Client: The target is VanB, a bacterial vanillate O-demethylase oxidoreductase, and the binder is a nanobody. How does the starting design sit?

Target sequence: MPDTIPDRIEKKIVLRAPRSRVWQALTDAREFSEWFRVKLQGQFAEGKMISGPVTYPGYEYLTMTAWVERIEPERLFSFRWHPAAIDPKVDYSKEATTTVEFRLEDAPEGTLLTVTESGFQSLPAARQGPAYESNSGGWEEQLRNIERHVAQHPSPRG

Starting nanobody: QVKLEESGGGLVQAGGSLRLSCAASERSLGDYGMAWFRQAPGAEREFVAVIRGPAGITYYADSVKGRFTISRDNAKVTVYLQMNNLKREDTAVYFCAVERPFSDIPSPESVLYWGQGTQVTVSS

Modelled complex:
Amino acid sequence: MPDTIPDRIEKKIVLRAPRSRVWQALTDAREFSEWFRVKLQGQFAEGKMISGPVTYPGYEYLTMTAWVERIEPERLFSFRWHPAAIDPKVDYSKEATTTVEFRLEDAPEGTLLTVTESGFQSLPAARQGPAYESNSGGWEEQLRNIERHVAQHPSPRG
Amino acid sequence: QVKLEESGGGLVQAGGSLRLSCAASERSLGDYGMAWFRQAPGAEREFVAVIRGPAGITYYADSVKGRFTISRDNAKVTVYLQMNNLKREDTAVYFCAVERPFSDIPSPESVLYWGQGTQVTVSS
Repeated sequence: MPDTIPDRIEKKIVLRAPRSRVWQALTDAREFSEWFRVKLQGQFAEGKMISGPVTYPGYEYLTMTAWVERIEPERLFSFRWHPAAIDPKVDYSKEATTTVEFRLEDAPEGTLLTVTESGFQSLPAARQGPAYESNSGGWEEQLRNIERHVAQHPSPRG
Repeated sequence: QVKLEESGGGLVQAGGSLRLSCAASERSLGDYGMAWFRQAPGAEREFVAVIRGPAGITYYADSVKGRFTISRDNAKVTVYLQMNNLKREDTAVYFCAVERPFSDIPSPESVLYWGQGTQVTVSS
């Protein structure tokens, strides 16, 4: 076991869809909300906050809040948030954020999607391990959710 | 390192009852979903019950609905599984688990931390 928790998660998947379709699934707030299981209010915009209630069963008491950083069409989408922020009695605004980044590249059979989340070593020590382990598994699952979403909706006119 | 310690397993006659307990070593996990899974010999671990969130919302596998009840103490450091009207097919090792937040259906892949397991044996 490492003496410290890694600062960065990286997960990849090849999606059998064009980059434009994958991009829409990531950056259209309604589509993002469907596969991520939130009900975001508004649209993603660089430099702006977006939020909405979580729709996972048992977690509806939570609000997802993200601060959008970069939107580079069909290449890169990133935002900051507070990972695994599930305790309603904690003021997470006093903690550092982590940065989530989606990157798209061409692949022989479609689109290579890479998701990274970084900055875990800036969290309070007691939060680093649980947050890293939770989101490492979470992004693996979410990549499969994105794959399923894109396969079920091959056209963004949904 | 998170440790989960189950207790309350044992041998019981069909139709009887048992109450399992699971204590977490870290109180900071009290807001994570807590679940019970079970594994019969030669089978995969299967979901039994989960309790999530501050309101204590519960979900159960169909095979145990109406017979099993998951609960937890107010401090969220101990989770319980009350098992009533036990059947031979309930015989298994029962595992306490802390689940990853934001999971849809609890599964072994959504578990962050497992307990060591406690044997429940139902005889006829």

Consultant: All structures and outcomes here are model predictions, so experiments could show something different. Numbering is sequential along each chain, not by an antibody scheme.

The nanobody covers several target loops and a neighbouring helix. In CDR3, Pro101 and Phe102 rest against a hydrophobic patch that includes the target's Tyr56, Tyr59, Leu62 and Ile86. The binder's Arg100 and Asp104 form salt bridges with the target's Glu141 and Arg37, respectively. CDR1 meets the target's Ile86 and Asp87, while CDR2 follows the loop from Pro57 to Tyr61. This design is our first reference, and a trial replaces the reference only by ranking better.

Client: What happens in the first trial, with D104F and L112S in CDR3?

Consultant: The pair is predicted to destabilize the complex severely. Phe104 still touches the target's Tyr56 but cannot make the salt bridge to Arg37. The small, polar Ser112 gives up leucine's contacts with the target helix at Glu133 and Ser134. Either loss could be responsible.

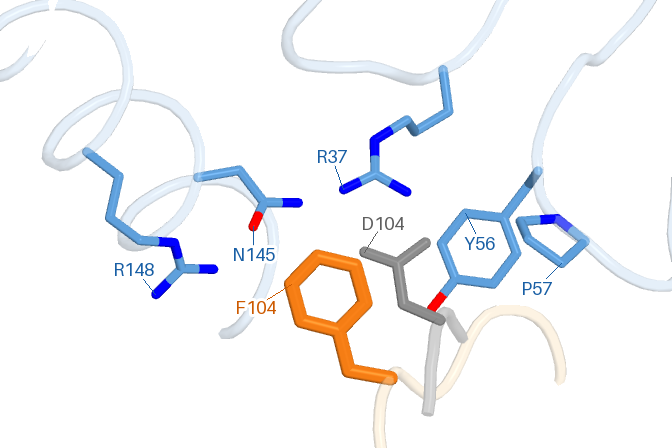
D104F near the target's Arg37, Tyr56 and Pro57, with the old side chain gray, the new one orange and target residues blue. Only one of the repeated predictions is pictured each time, with dashes for its possible hydrogen bonds; some don't hold up in repeat predictions, and the text doesn't count them.

Client: What about Y32W in CDR1 together with D104R?

Consultant: The ranking hardly moves. Trp32 extends tyrosine's contact with the target's Ile86 to Ala84, Pro130 and Ser134. Arg104 replaces the salt bridge with a positive charge near the target's Arg37. A gain may be offsetting a loss, or both may matter little.

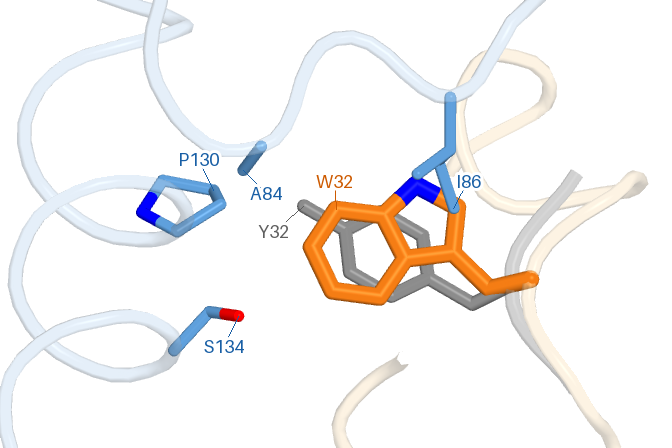
Y32W among the target's Ala84, Ile86, Pro130 and Ser134.

Client: And E99M alone, in CDR3?

Consultant: It ranks worse. Glu99 hydrogen bonds to the target's Tyr59, whereas methionine finds no lasting partner. CDR2 also loses contacts with the target's Pro57 and Gly58, so the cost may extend beyond that bond.

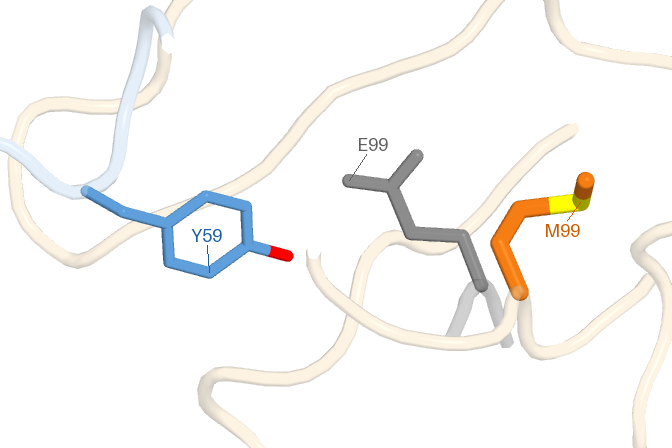
E99M beside the target's Tyr59.

Client: How does P54V in CDR2 fare with L112Y?

Consultant: The modelled interface deteriorates sharply. In the reference, Pro54 lies against the target's Tyr61, and Leu112 against its Glu133 and Ser134. The variant cannot be placed on the target reliably, so there are no new contacts to explain the result.

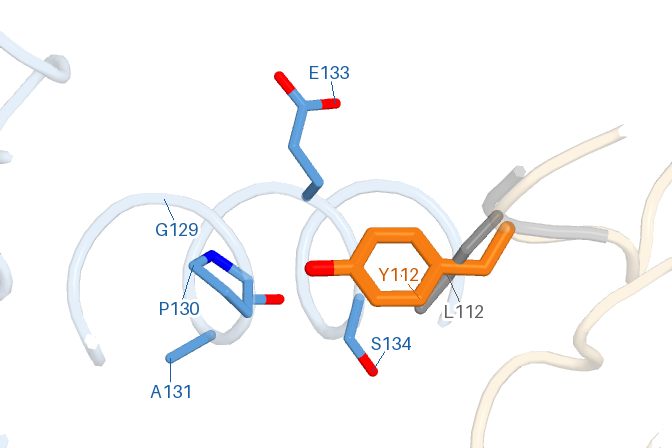
L112Y by the target helix, including Pro130, Glu133 and Ser134.

Client: What does S103P do in CDR3?

Consultant: It is predicted to be strongly deleterious. Both serine and proline only graze the target's Tyr56 and Tyr59, but the neighbours change. The binder's Glu99 loses its hydrogen bond, and Asp104 leaves the target's Tyr56 and gains a backbone hydrogen bond with Glu141. Proline restricts the backbone and has no amide hydrogen, so it may distort the loop.

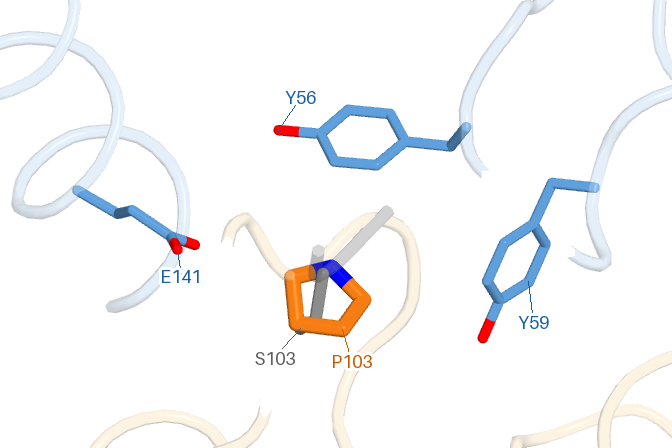
S103P near the target's Tyr56, Tyr59 and Glu141.

Client: Next, D31Y in CDR1 with L112I?

Consultant: This pair is predicted to stabilize the complex, and it becomes the reference. Asp31 touches the target's Ile86 and Asp87, putting two negative charges close together. Tyr31 removes that likely repulsion and lies against Asp87 and Pro88. Ile112 keeps contact with the target's Glu133, and the binder's Tyr32 gains Pro130.

Charge relief is a plausible reason, though neither substitution is tested alone. The gain comes despite lost hydrogen bonds from the binder's Glu99 and Tyr113, so the Glu99 bond seems dispensable here.

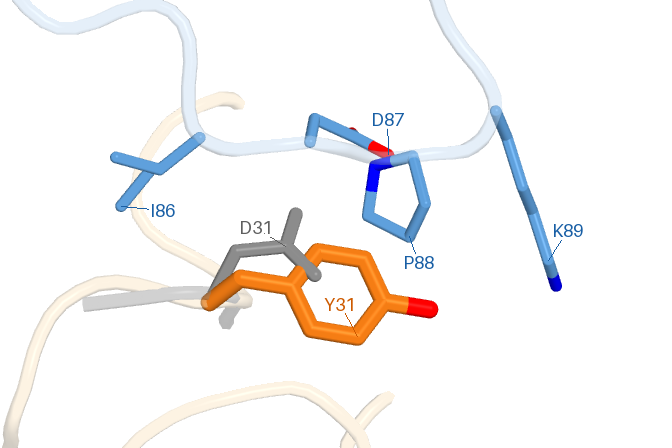
D31Y beside the target's Ile86, Asp87, Pro88 and Lys89.

Client: On that reference, what about D104E?

Consultant: It is predicted to be neutral. Glutamate is longer but has the same charge, and it preserves the salt bridge to the target's Arg37 and the contact with Tyr56. Asp104 stays.

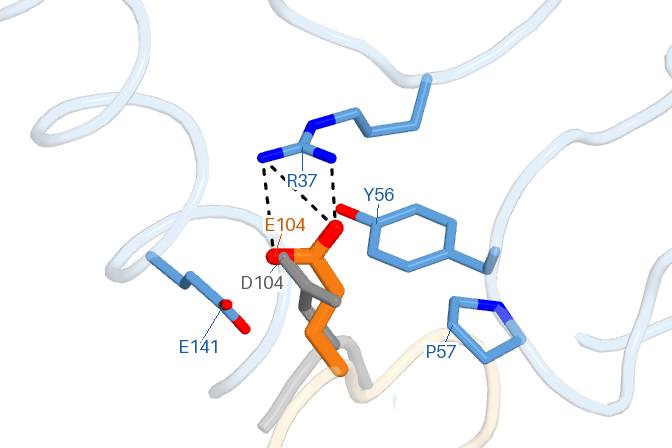
D104E with the target's Arg37, Tyr56, Pro57 and Glu141.

Client: And P101L in CDR3?

Consultant: The modelled interface improves, and Leu101 joins Tyr31 and Ile112 in the reference. Leucine keeps proline's contacts with the target's Tyr59 and Ile86, reaches Ala84, and adds a backbone hydrogen bond with Ser134. It probably fills this hydrophobic patch better, and it frees the backbone amide.

CDR2 loses some contacts with the target's Pro57 and Gly58, but CDR1 gains others. The binder's Glu26 and Ser28 meet the target's Ala126 and Arg127, and Tyr31 makes a backbone hydrogen bond with the target's Tyr59.

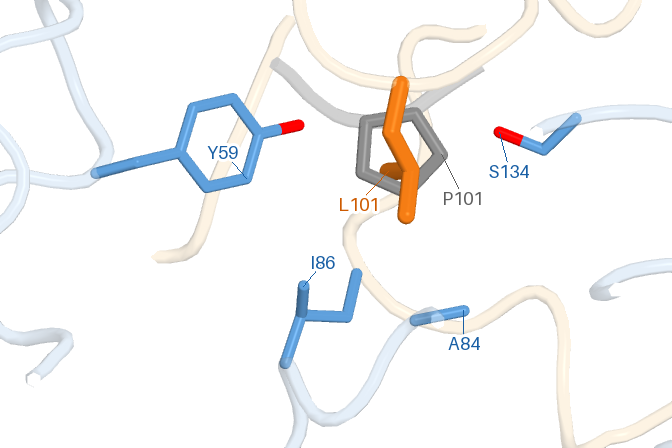
P101L among the target's Tyr59, Ala84, Ile86 and Ser134.

Client: What is the effect of G33P in CDR1?

Consultant: It ranks level with the reference. Like glycine, proline only brushes the target's Tyr59. The binder's Glu26 loses contact with the target's Ala126, apparently at little cost.

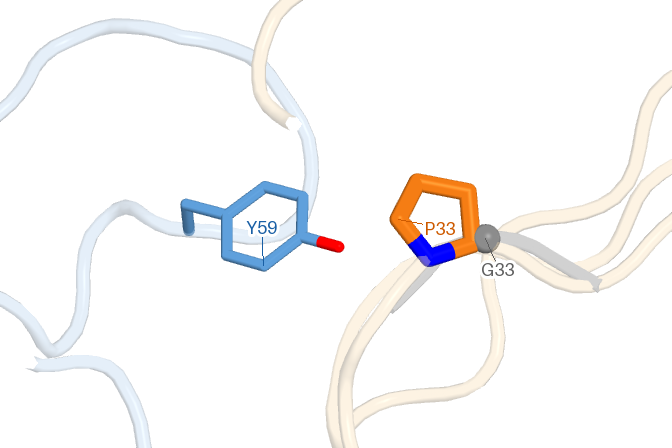
G33P near the target's Tyr59.

Client: And G33P combined with S28A, also in CDR1?

Consultant: Together they are predicted to be neutral. Ser28 hydrogen bonds to the backbone of the target's Ala126 and touches Arg127. Alanine has no hydroxyl but rests against both, suggesting that the bond is optional. Pro33 remains peripheral.

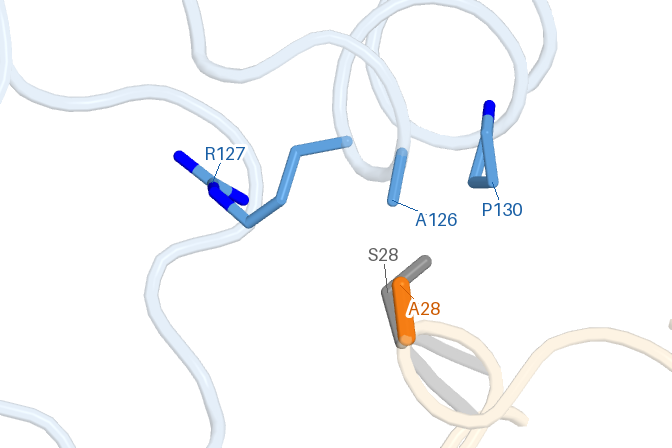
S28A by the target's Ala126, Arg127 and Pro130.

Client: How about Y32N?

Consultant: That ranks far worse. Tyr32 lies against the target's Ile86 and Pro130, while the shorter, polar asparagine only skims Tyr59 and Ile86. The binder's Glu26 and Ser28 also lose their hold on the target's Ala126 and Arg127. A large ring here probably helps seat CDR1, which fits the earlier tolerance of tryptophan.

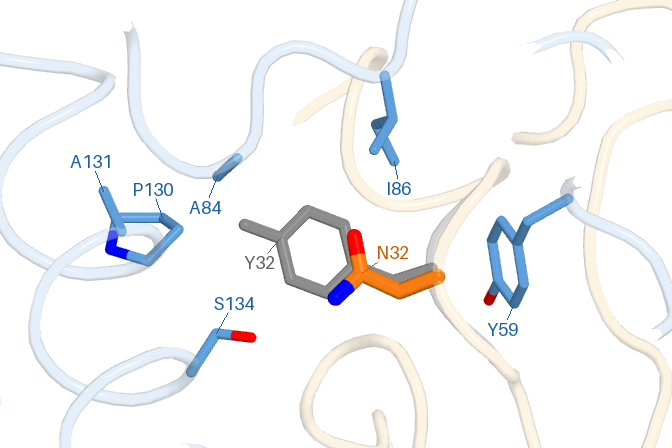
Y32N with target residues including Tyr59, Ile86 and Pro130.

Client: What comes of G33N with P54F?

Consultant: They are predicted to destabilize the complex, even though both add contacts. Asn33 hydrogen bonds to the target's Tyr59. Phe54 keeps proline's contact with the target's Tyr61, adds a backbone hydrogen bond to it and reaches Pro88. However, the binder's Tyr31 loses Pro88 and its bond to the target's Tyr59, and Ser28 loses Arg127. The larger side chains may displace CDR1, but their effects cannot be separated.

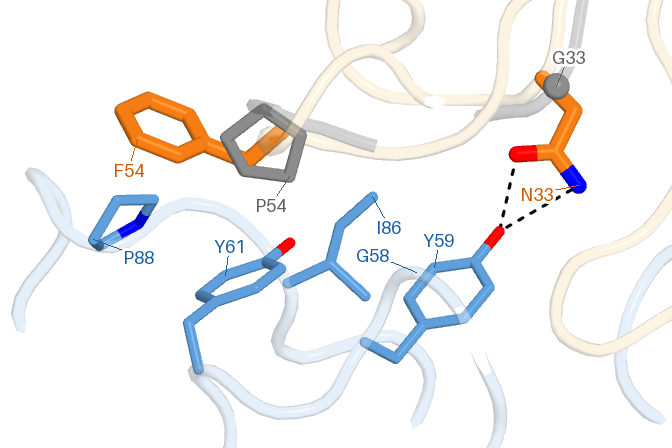
P54F and G33N near the target's Tyr59, Tyr61 and Pro88.

Client: And G30A in CDR1 with P54D?

Consultant: The modelled interface is neither better nor worse. Ala30, like glycine, stays at the fringe near the target's Ile86. Asp54 retains the contact with the target's Tyr61 and gains a hydrogen bond between its backbone and that of Gly58. Proline therefore seems replaceable, at least in this pairing.

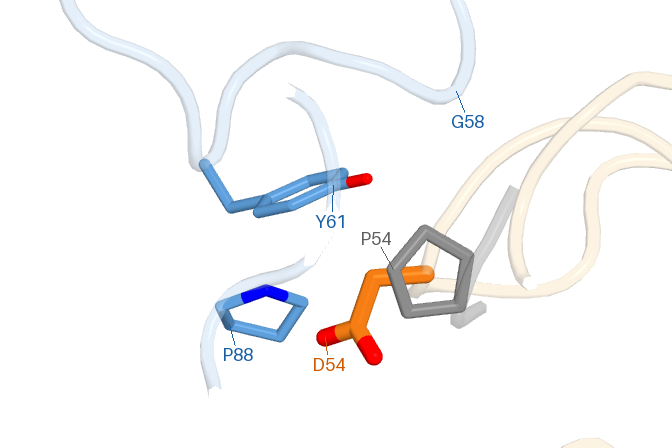
P54D beside the target's Gly58, Tyr61 and Pro88.

Client: What does S28T bring?

Consultant: It ranks about the same. Threonine keeps a hydroxyl, the hydrogen bond to the backbone of the target's Ala126 and the contact with Arg127. It also nestles against Ala126, with no evident benefit.

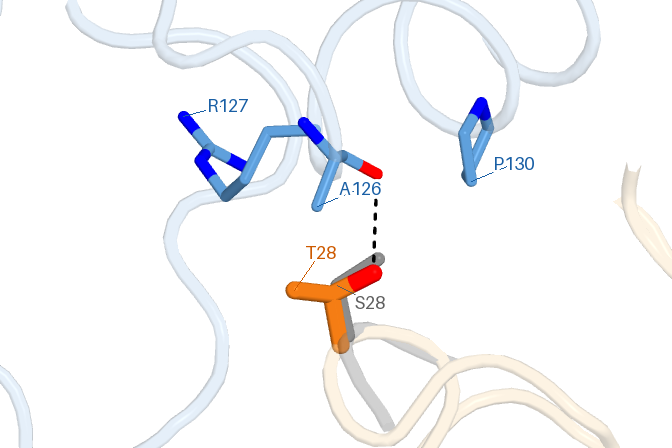
S28T next to the target's Ala126, Arg127 and Pro130.

Client: How does Y32F do alongside D104E?

Consultant: The predicted effect is neutral. Phe32 covers the target's Ile86 and Pro130 as tyrosine does, and Glu104 maintains the salt bridge to Arg37. Set beside the asparagine result, this suggests that position 32 depends on the ring more than the hydroxyl.

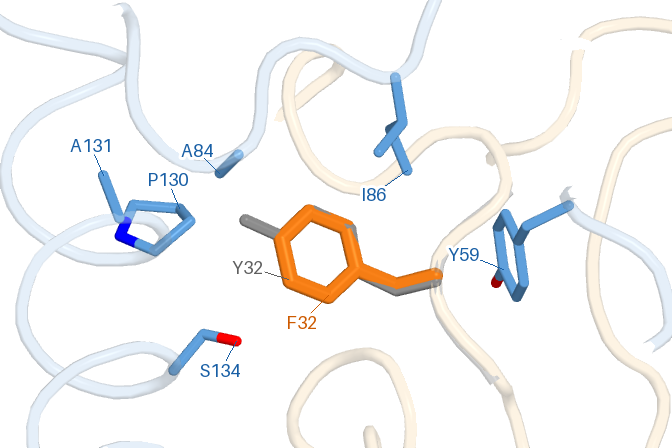
Y32F with target residues including Ala84, Ile86 and Pro130.

Client: And D104E alone, now that Leu101 is in place?

Consultant: Again the ranking is essentially unchanged. Either acid pairs with the target's Arg37 while lying near the like charge of Glu141. The binder's Ser28 loses its contacts with the target's Ala126 and Arg127, another sign that they contribute little.

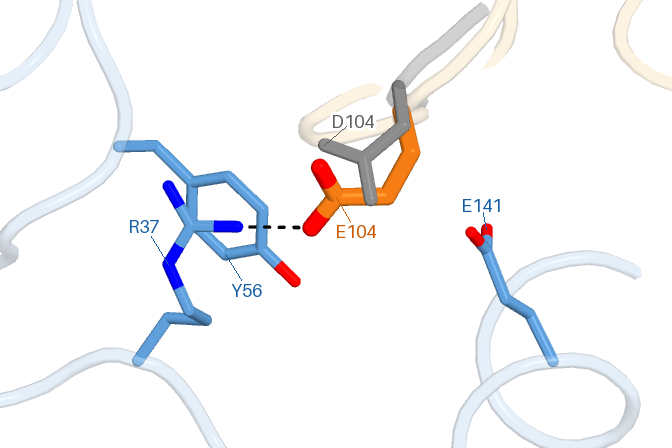
D104E near the target's Arg37, Tyr56 and Glu141.

Client: What about Y113V in CDR3?

Consultant: It is predicted to be deleterious. In the current reference, Tyr113 hydrogen bonds to the backbone of the target's Gly129 and lies against Pro130. Valine makes no persistent contact, probably because it lacks both the reach and the hydroxyl.

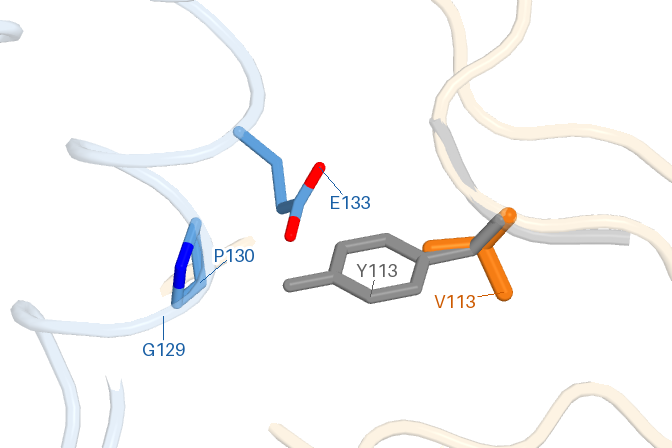
Y113V by the target's Gly129, Pro130 and Glu133.

Client: And G33P together with D104E?

Consultant: The pair ranks on a par with the reference, as each does alone. Pro33 still only skirts the target's Tyr59, and Glu104 keeps the salt bridge to Arg37. The binder's Glu26 and Ser28 shed contacts with the target's Ala126 and Arg127 without a clear penalty.

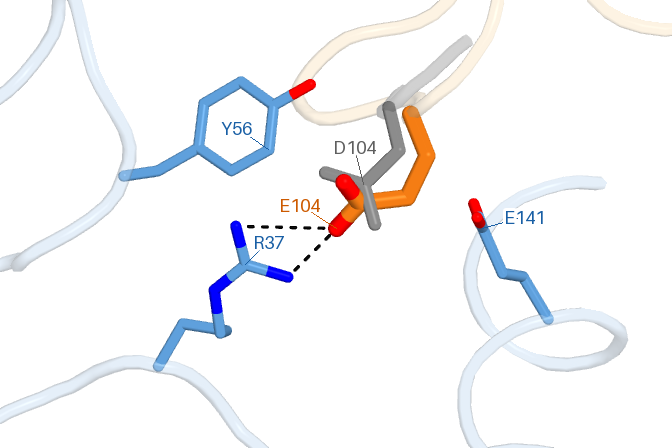
D104E with the target's Arg37, Tyr56 and Glu141.

Client: Which design is best overall?

Consultant: The one carrying D31Y, P101L and L112I. It ranks far better than the start, and its interface is predicted with confidence.

Final nanobody: QVKLEESGGGLVQAGGSLRLSCAASERSLGYYGMAWFRQAPGAEREFVAVIRGPAGITYYADSVKGRFTISRDNAKVTVYLQMNNLKREDTAVYFCAVERLFSDIPSPESVIYWGQGTQVTVSS

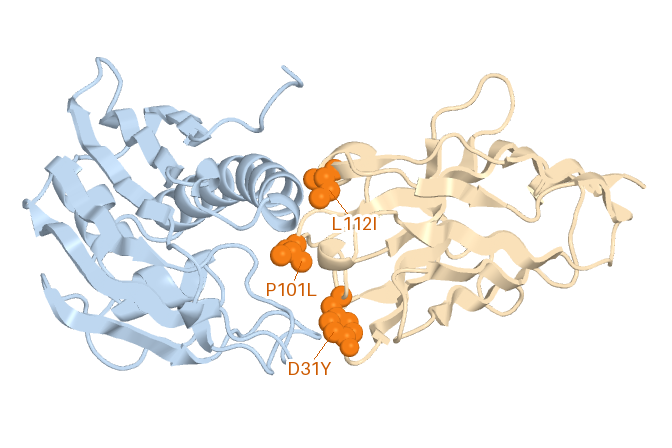
The final complex, with the target pale blue, the binder pale orange and the side chains from D31Y, P101L and L112I as orange spheres.

Client: So what does this target want from a binder?

Consultant: The predictions favor hydrophobic coverage of its loops and the adjoining helix. The clearest gain is leucine at binder position 101, against the target's Tyr59, Ala84 and Ile86. They also favor an aromatic ring at 32, over the target's Ile86 and Pro130, and tyrosine at 113, reaching Gly129 and Pro130. Tyr31 beside the target's Asp87 and Ile112 against its helix are favored as a pair.

The binder's Phe102, on the hydrophobic patch, and Arg100, paired with the target's Glu141, look central but are never varied. Either acid suits position 104 opposite the target's Arg37, although the neutral trial containing arginine leaves the need for that salt bridge uncertain. Position 28 tolerates small side chains, and 33 tolerates proline.

The predictions argue against proline at 103, methionine at 99, asparagine at 32 and valine at 113. The pairs D104F with L112S, P54V with L112Y, and G33N with P54F are also disfavored, with the blame unresolved. Finally, a new contact is no guarantee of a better design, so check what the neighbouring loops give up for it.